Mutations in a nanobody against ClpS

The target was the bacterial ATP-dependent Clp protease adapter protein ClpS.

Target sequence: MPDLPDRADDAEVLSETASKLEKPKLYKVLLHNDDFTTMDFVVFILSHVFSRPEAESIAIMLQVHNEGVGVAGIYPYEIATMKADKATNLAKAREFPLLCTIEEE

Starting nanobody, numbered sequentially like the target: EVQLQESGGGLVQAGGSLRLSCAASGRTFSITLMGWFRQAPGKEREFVAEIYTGSDVTYYADSVKGRFTISRDNAKNTVYLQMNSLKPEDTAVYYCAANVNFGKGPDYWGQGTQVTVSS

Backbone model:
Amino acid sequence: MPDLPDRADDAEVLSETASKLEKPKLYKVLLHNDDFTTMDFVVFILSHVFSRPEAESIAIMLQVHNEGVGVAGIYPYEIATMKADKATNLAKAREFPLLCTIEEE
Amino acid sequence: EVQLQESGGGLVQAGGSLRLSCAASGRTFSITLMGWFRQAPGKEREFVAEIYTGSDVTYYADSVKGRFTISRDNAKNTVYLQMNSLKPEDTAVYYCAANVNFGKGPDYWGQGTQVTVSS
């Protein structure tokens, strides 16, 4: 029985004042190191799912390799979730255990 | 199988420079990352520098940033470590290393070359 967040709040009370100043919350998509995913696959994911230029894709891959975790991108919640899911599904199709997580910035 | 052969080690005075080379041979097409580690007497082997084999993207240990530069000659399957402003604490056996997989430890190691920095 899931309790999903919804718009049970009638945000109309705040709509006029808050809407002019409101920014979307942003979320980091994190990639985590593992012993089985190949370096070239991680570079591919960063370039094609997260739209990073090649040099940045390699730099982020090396950060994850050396430090254990790295930021693939920062997006509004819905986009971050979509991209993390896409990366996860591509990794699963290749039987790679690449872990993608999301955390608020 | 991949073989890595280091060269260029030796004795140098503090403040001096030295350039190490590492030639890769064998089935080198699968190597995606090459780099250098070092081990001083009584200490654990530590990371120094690395370069992604298809580009100039590099990564350095904090202790060598600004003094050491890693580079690659794609035509020769060779990486270089230019070591400037050498200090006695840089004295170590320097090992070339290569990776295929994303995981931490290198997949291949060279035999090592001695660098000794005298005060």

All structures and binding outcomes were computed, not measured.

Candidate 1. Tyr52→Arg changed a binder CDR2 residue whose contacts were unknown, since the starting design had no reliable placement on the target. The variant was predicted to be less able to bind. Its placement was also uncertain, so no contact explained the loss.

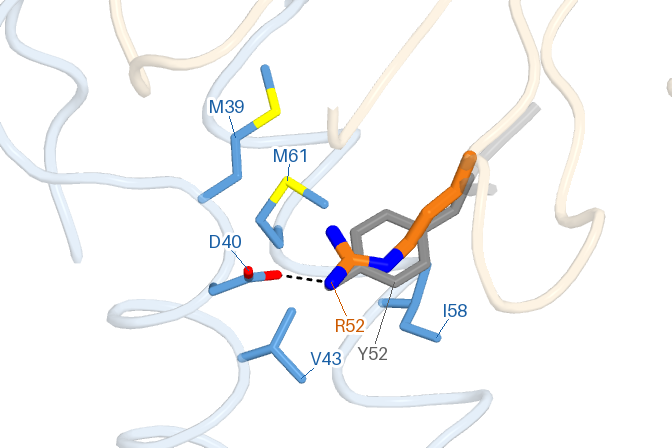
Tyr52→Arg with target Met39, Asp40, Val43, Ile58 and Met61, showing the old side chain in gray, the new in orange and target residues in blue. Here and below, any dashes link polar atoms that lie close in one sampled model; a bond that most other predictions lack is treated as absent in the text.

Candidate 2. Glu50→Asn removed a negative charge from CDR2, at a position with no established partner. In the prediction, it looked like neither a better nor a worse binder than the working design, still the starting sequence. The binding mode remained unresolved, and the mutation was not kept.

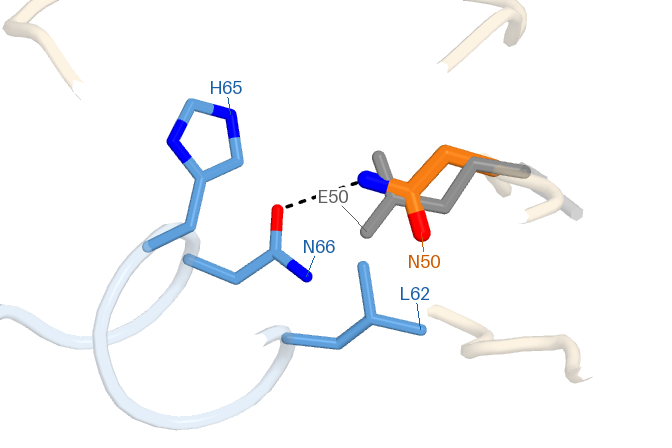
Glu50→Asn with target Leu62, His65 and Asn66.

Candidate 3. Ser55→Leu/Lys104→Tyr put greasier side chains into CDR2 and CDR3, where neither original residue had known contacts. Introducing the pair was expected to leave binding about the same. No dependable complex emerged, and both mutations were set aside.

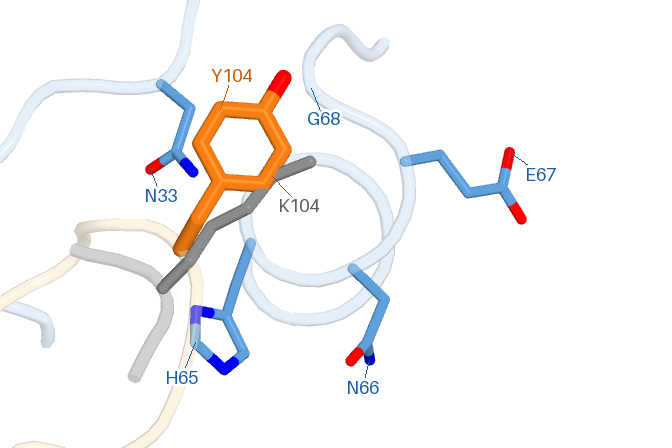
Lys104→Tyr with target Asn33 and His65 through Gly68.

Candidate 4. Gly103→Ile added a branched side chain to a CDR3 glycine with no assignable contacts. Predicted binding was roughly equal to that of the working design. The nanobody still lacked a defined position, and glycine was retained.

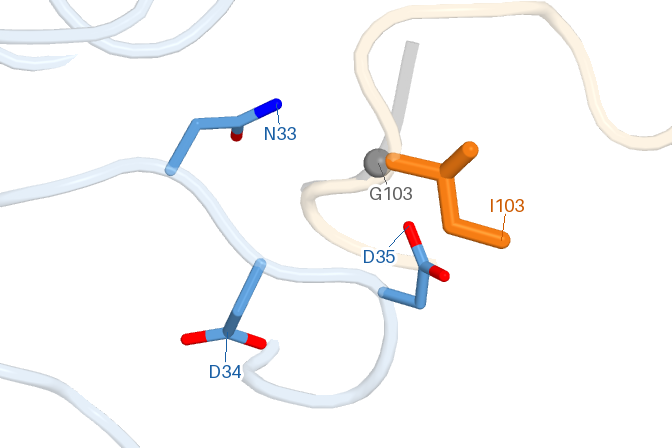
Gly103→Ile with target Asn33, Asp34 and Asp35.

Candidate 5. Leu33→Asn made a hydrophobic CDR1 residue polar, again with no contacts established beforehand. The variant was modelled as less able to bind. Without a trustworthy structure, the cause could not be located.

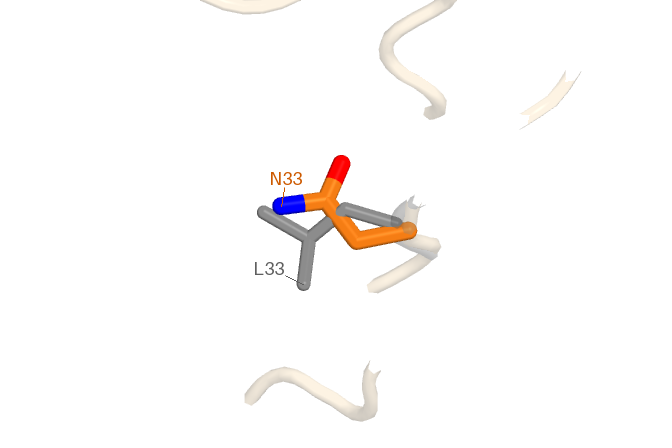
Leu33→Asn, with the old binder overlaid on the new pose and no target residue near enough to draw.

Candidate 6. Leu33→Glu placed a negative charge at the same binder position. It looked like a worse binder than the working design in the prediction. Its contacts were uncertain too, but the two polar replacements together suggested a preference for a hydrophobic side chain.

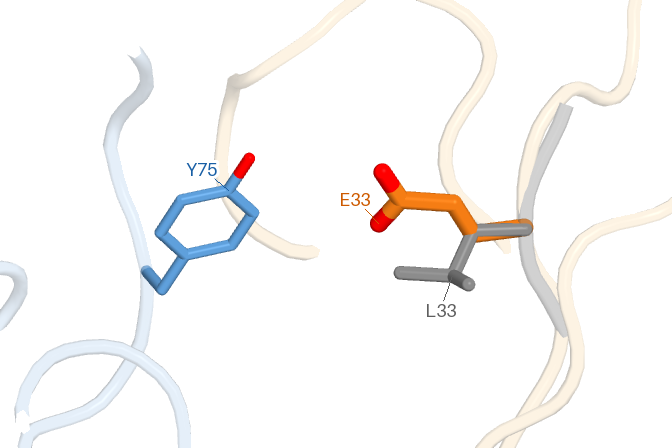
Leu33→Glu with target Tyr75, the old binder overlaid on the new pose.

Candidate 7. Tyr52→Lys exchanged the CDR2 ring, its partners still unknown, for a flexible cation. This was predicted to lower binding, and the sequence stayed unchanged. No reliable complex resulted, although the agreement with arginine suggested that the position needed its ring or tolerated positive charge poorly.

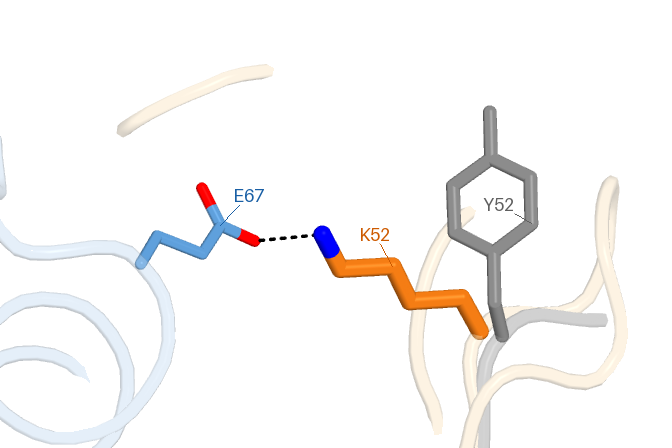
Tyr52→Lys with target Glu67, the old binder overlaid on the new pose.

Candidate 8. Phe102→Met replaced a rigid CDR3 ring, likewise without defined contacts, with a flexible, unbranched side chain. Computed binding was far better, and this became the working design.

The nanobody now had a well-defined position. Met102 nestled among target Thr37, in a loop, and the helical residues Met39, Val42, Met61, Val64 and His65. Its backbone formed hydrogen bonds with target Asn33, His65 and the backbone of Thr37. Methionine probably adapted to this largely hydrophobic pocket better than phenylalanine could, seating the CDR3 backbone against its polar partners.

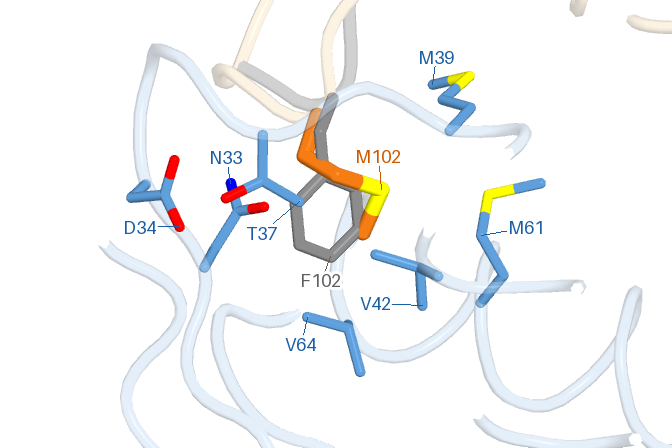
Phe102→Met with target Asn33, Thr37, Met39, Val42, Met61 and Val64.

Candidate 9. Leu33→Ile altered the branching of a binder side chain that now rested against target Met39 and Leu62. The variant was predicted to be less able to bind, and was dropped.

Ile33 kept Met39 but lost Leu62. Binder Tyr52 and Tyr59 picked up Leu62, while Tyr52 left target Val43. Branching closer to the backbone may have fitted this helical surface less well in these surroundings.

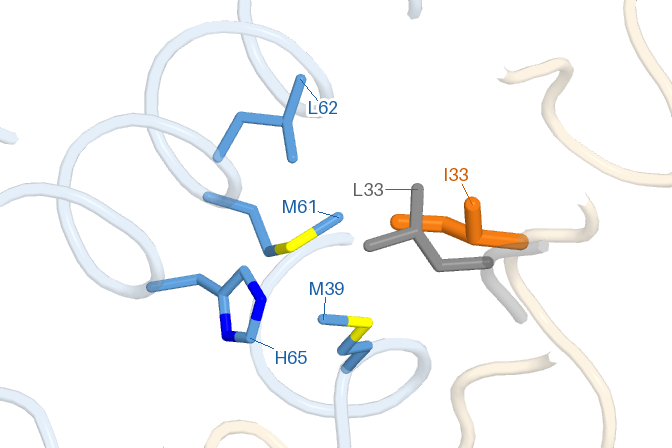
Leu33→Ile with target Met39, Met61, Leu62 and His65.

Candidate 10. Thr32→His/Leu33→Ile changed adjacent CDR1 residues. Thr32 had touched target Met39 and hydrogen-bonded to Asp40, while Leu33 lay against Met39 and Leu62. In the prediction, this looked like a far better binder, and it became the working design.

Binder His32 preserved both threonine contacts and reached target Met61, while Ile33 touched Met39, Leu62 and His65. Binder Ser30 gained a hydrogen bond to Asp40. Binder Tyr52 moved from target Val43 and Ile58 to Leu62 and hydrogen-bonded to Asn66, and binder Val57 also left Ile58.

Since isoleucine alone had been unfavorable, histidine made the difference in that background, perhaps because its ring offered more packing surface while still hydrogen-bonding. Whether it needed Ile33 was not established.

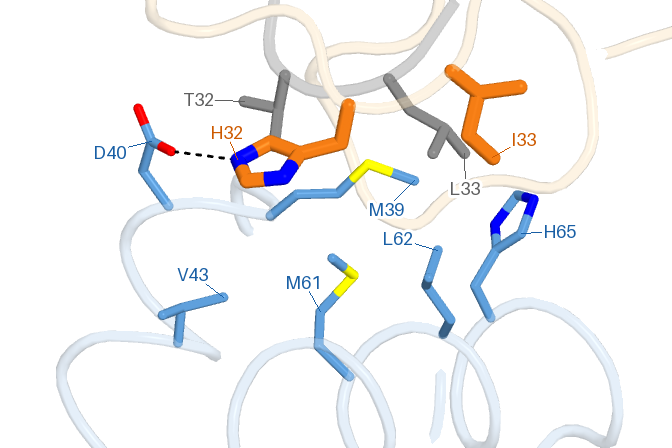
Thr32→His/Leu33→Ile with target Met39, Asp40, Val43, Met61, Leu62 and His65.

Candidate 11. Ser30→Pro replaced the CDR1 serine that hydrogen-bonded to target Asp40. Introducing it was expected to lower binding sharply, so serine stayed. Pro30 only grazed Asp40. Proline has neither a hydroxyl nor a backbone NH to offer a carboxylate, and its ring may also have constrained the loop.

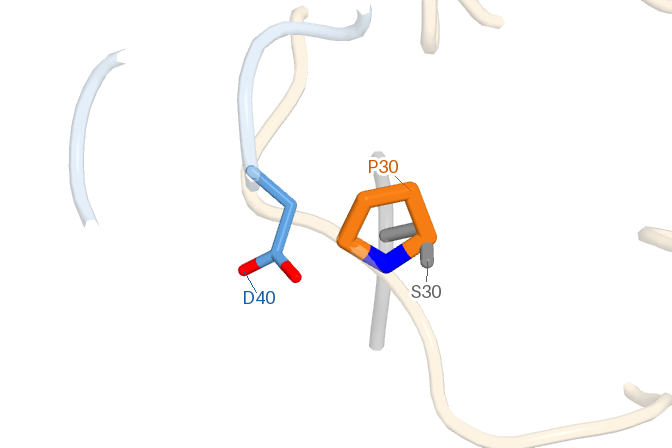
Ser30→Pro with target Asp40.

Candidate 12. Ile33→Leu/Met102→Gly restored the binder leucine and removed the side chain at 102. Ile33 had touched target Met39, Leu62 and His65, and Met102 had filled the hydrophobic pocket. Computed binding was far worse than that of the working design, which was retained.

The nanobody shifted, with Gly102 only brushing Met39 and Leu33 no longer reaching His65. Binder Ser30 lost its bond to Asp40, and binder His32 left Met39 and Met61. New hydrogen bonds from binder Glu50 to target Asn66 and binder Tyr52 to Asp40 did not compensate. The emptied pocket was the likeliest cause, although neither mutation was tested alone in this background.

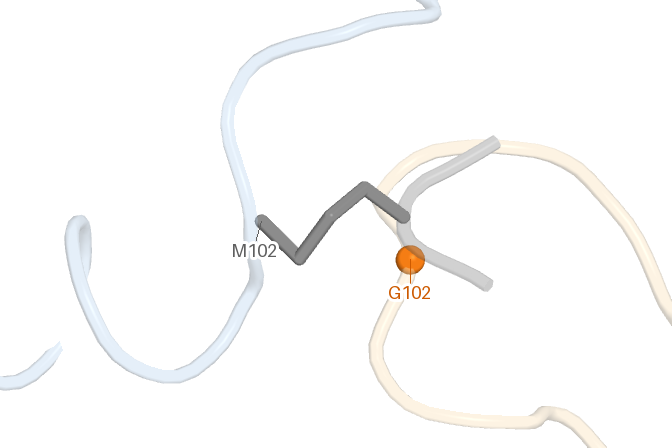
Met102→Gly, with the old binder overlaid on the new pose and no target residue near enough to draw.

Candidate 13. Ser30→Asn/Lys104→Met changed two hydrogen-bonding binder residues: Ser30 had engaged target Asp40, and Lys104 the backbone of target His65 and Asn66. The variant was modelled as far less able to bind, and was discarded.

It could no longer be placed reliably. Methionine cannot replace lysine's amine as a donor to backbone carbonyls, and asparagine may have had the wrong reach for Asp40. Either could have been responsible.

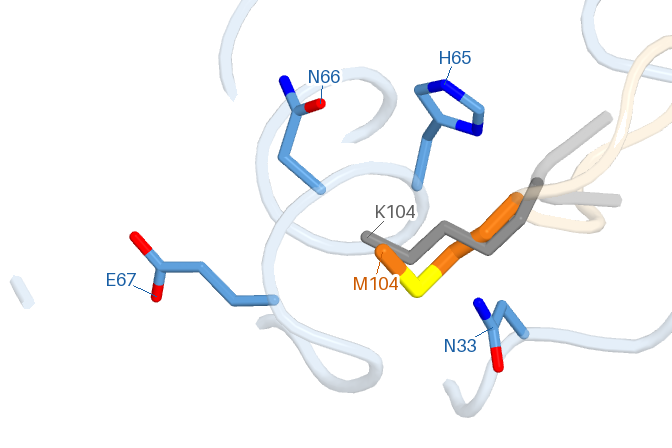
Lys104→Met with target Asn33, His65, Asn66 and Glu67.

Candidate 14. Asn101→Trp enlarged a CDR3 residue that had only skimmed target Asp35 through Met39. In the prediction, it looked like a far worse binder than the working design, and was not kept.

Trp101 lay against target Phe36, Thr37 and Thr38, but the hydrogen bonds from binder Ser30 to Asp40 and from binder Lys104 to the Asn66 backbone disappeared. The bulky ring probably gained its contact with this loop by nudging the binder out of alignment elsewhere.

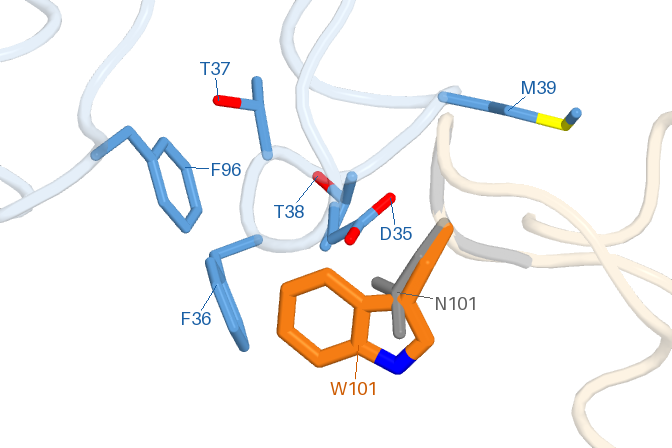
Asn101→Trp with target Asp35 through Met39 and Phe96.

Candidate 15. His32→Phe/Met102→Leu changed the binder histidine that touched target Met39 and Met61 and hydrogen-bonded to Asp40, along with the methionine in the pocket. Introducing both was predicted to lower binding greatly, so the working design stood.

Phe32 touched Met39, Asp40, Val43 and Met61, but the hydrogen bonds to Asp40 from binder positions 32 and 30 were both gone. Leu102 stayed in the pocket but no longer pressed against Met39 or His65, and its hydrogen bond to target Asn33 became simple packing. Binder Gly103 gained a backbone hydrogen bond to His65. Depriving the carboxylate of partners and filling the pocket differently were both plausible costs, and could not be separated.

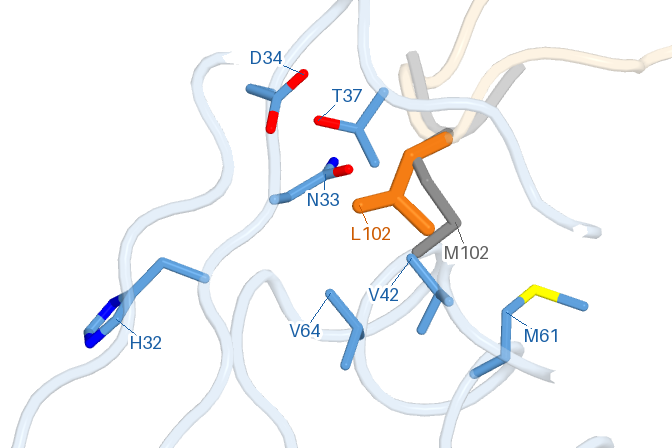
Met102→Leu with target Asn33, Thr37, Val42, Met61 and Val64.

Candidate 16. Ser30→Ala/Tyr52→Lys replaced the binder serine bonded to target Asp40 and the binder tyrosine that rested on Leu62 and hydrogen-bonded to Asn66. Computed binding was far worse than that of the working design.

Neither new residue held a consistent contact, the nanobody shifted, and binder Ile33 lost target His65. The result agreed with the earlier losses at both positions and suggested that the serine hydroxyl and tyrosine ring helped orient the binder, though their shares were unresolved.

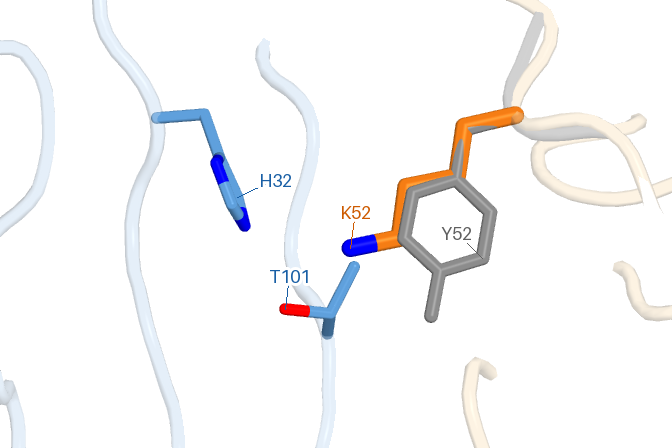
Tyr52→Lys with target His32 and Thr101, the old binder overlaid on the new pose.

The best design overall was candidate 10, carrying Thr32→His/Leu33→Ile/Phe102→Met. It had a well-defined modelled interface and was predicted to bind far better than the starting nanobody.

Final sequence: EVQLQESGGGLVQAGGSLRLSCAASGRTFSIHIMGWFRQAPGKEREFVAEIYTGSDVTYYADSVKGRFTISRDNAKNTVYLQMNSLKPEDTAVYYCAANVNMGKGPDYWGQGTQVTVSS

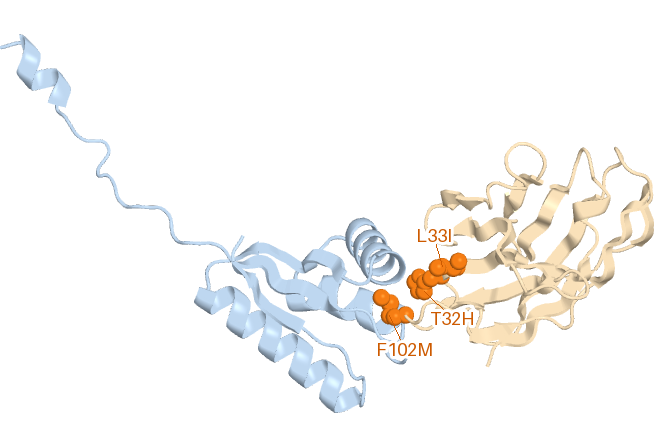
The final complex, with the target in pale blue, the binder in pale orange and side chains differing from the start as orange spheres.

The predictions favored a flexible hydrophobic side chain, methionine, at binder position 102, in the pocket lined by target Thr37, Met39, Val42, Met61, Val64 and His65. Around it, binder Val100, Met102 and Gly103 made backbone-to-backbone hydrogen bonds with target Met39, Thr37 and Asp34, respectively. Target Asp40 was best served by hydrogen-bonding partners at binder Ser30 and His32. The helical surface around target Leu62 suited a hydrophobic residue at binder 33, with isoleucine favored alongside His32, and a tyrosine at 52 that could also bond to Asn66. Binder Lys104 supplied a donor to the backbone of target His65 and Asn66.

The predictions disfavored phenylalanine at binder 102, bulky tryptophan at 101, proline at 30, polar residues at 33 and positive charge at 52. Glycine or leucine at 102, phenylalanine at 32, alanine or asparagine at 30 and methionine at 104 were suspect, though each was tested only in a pair. Added packing was not favored when it came at the expense of the hydrogen bonds around the pocket.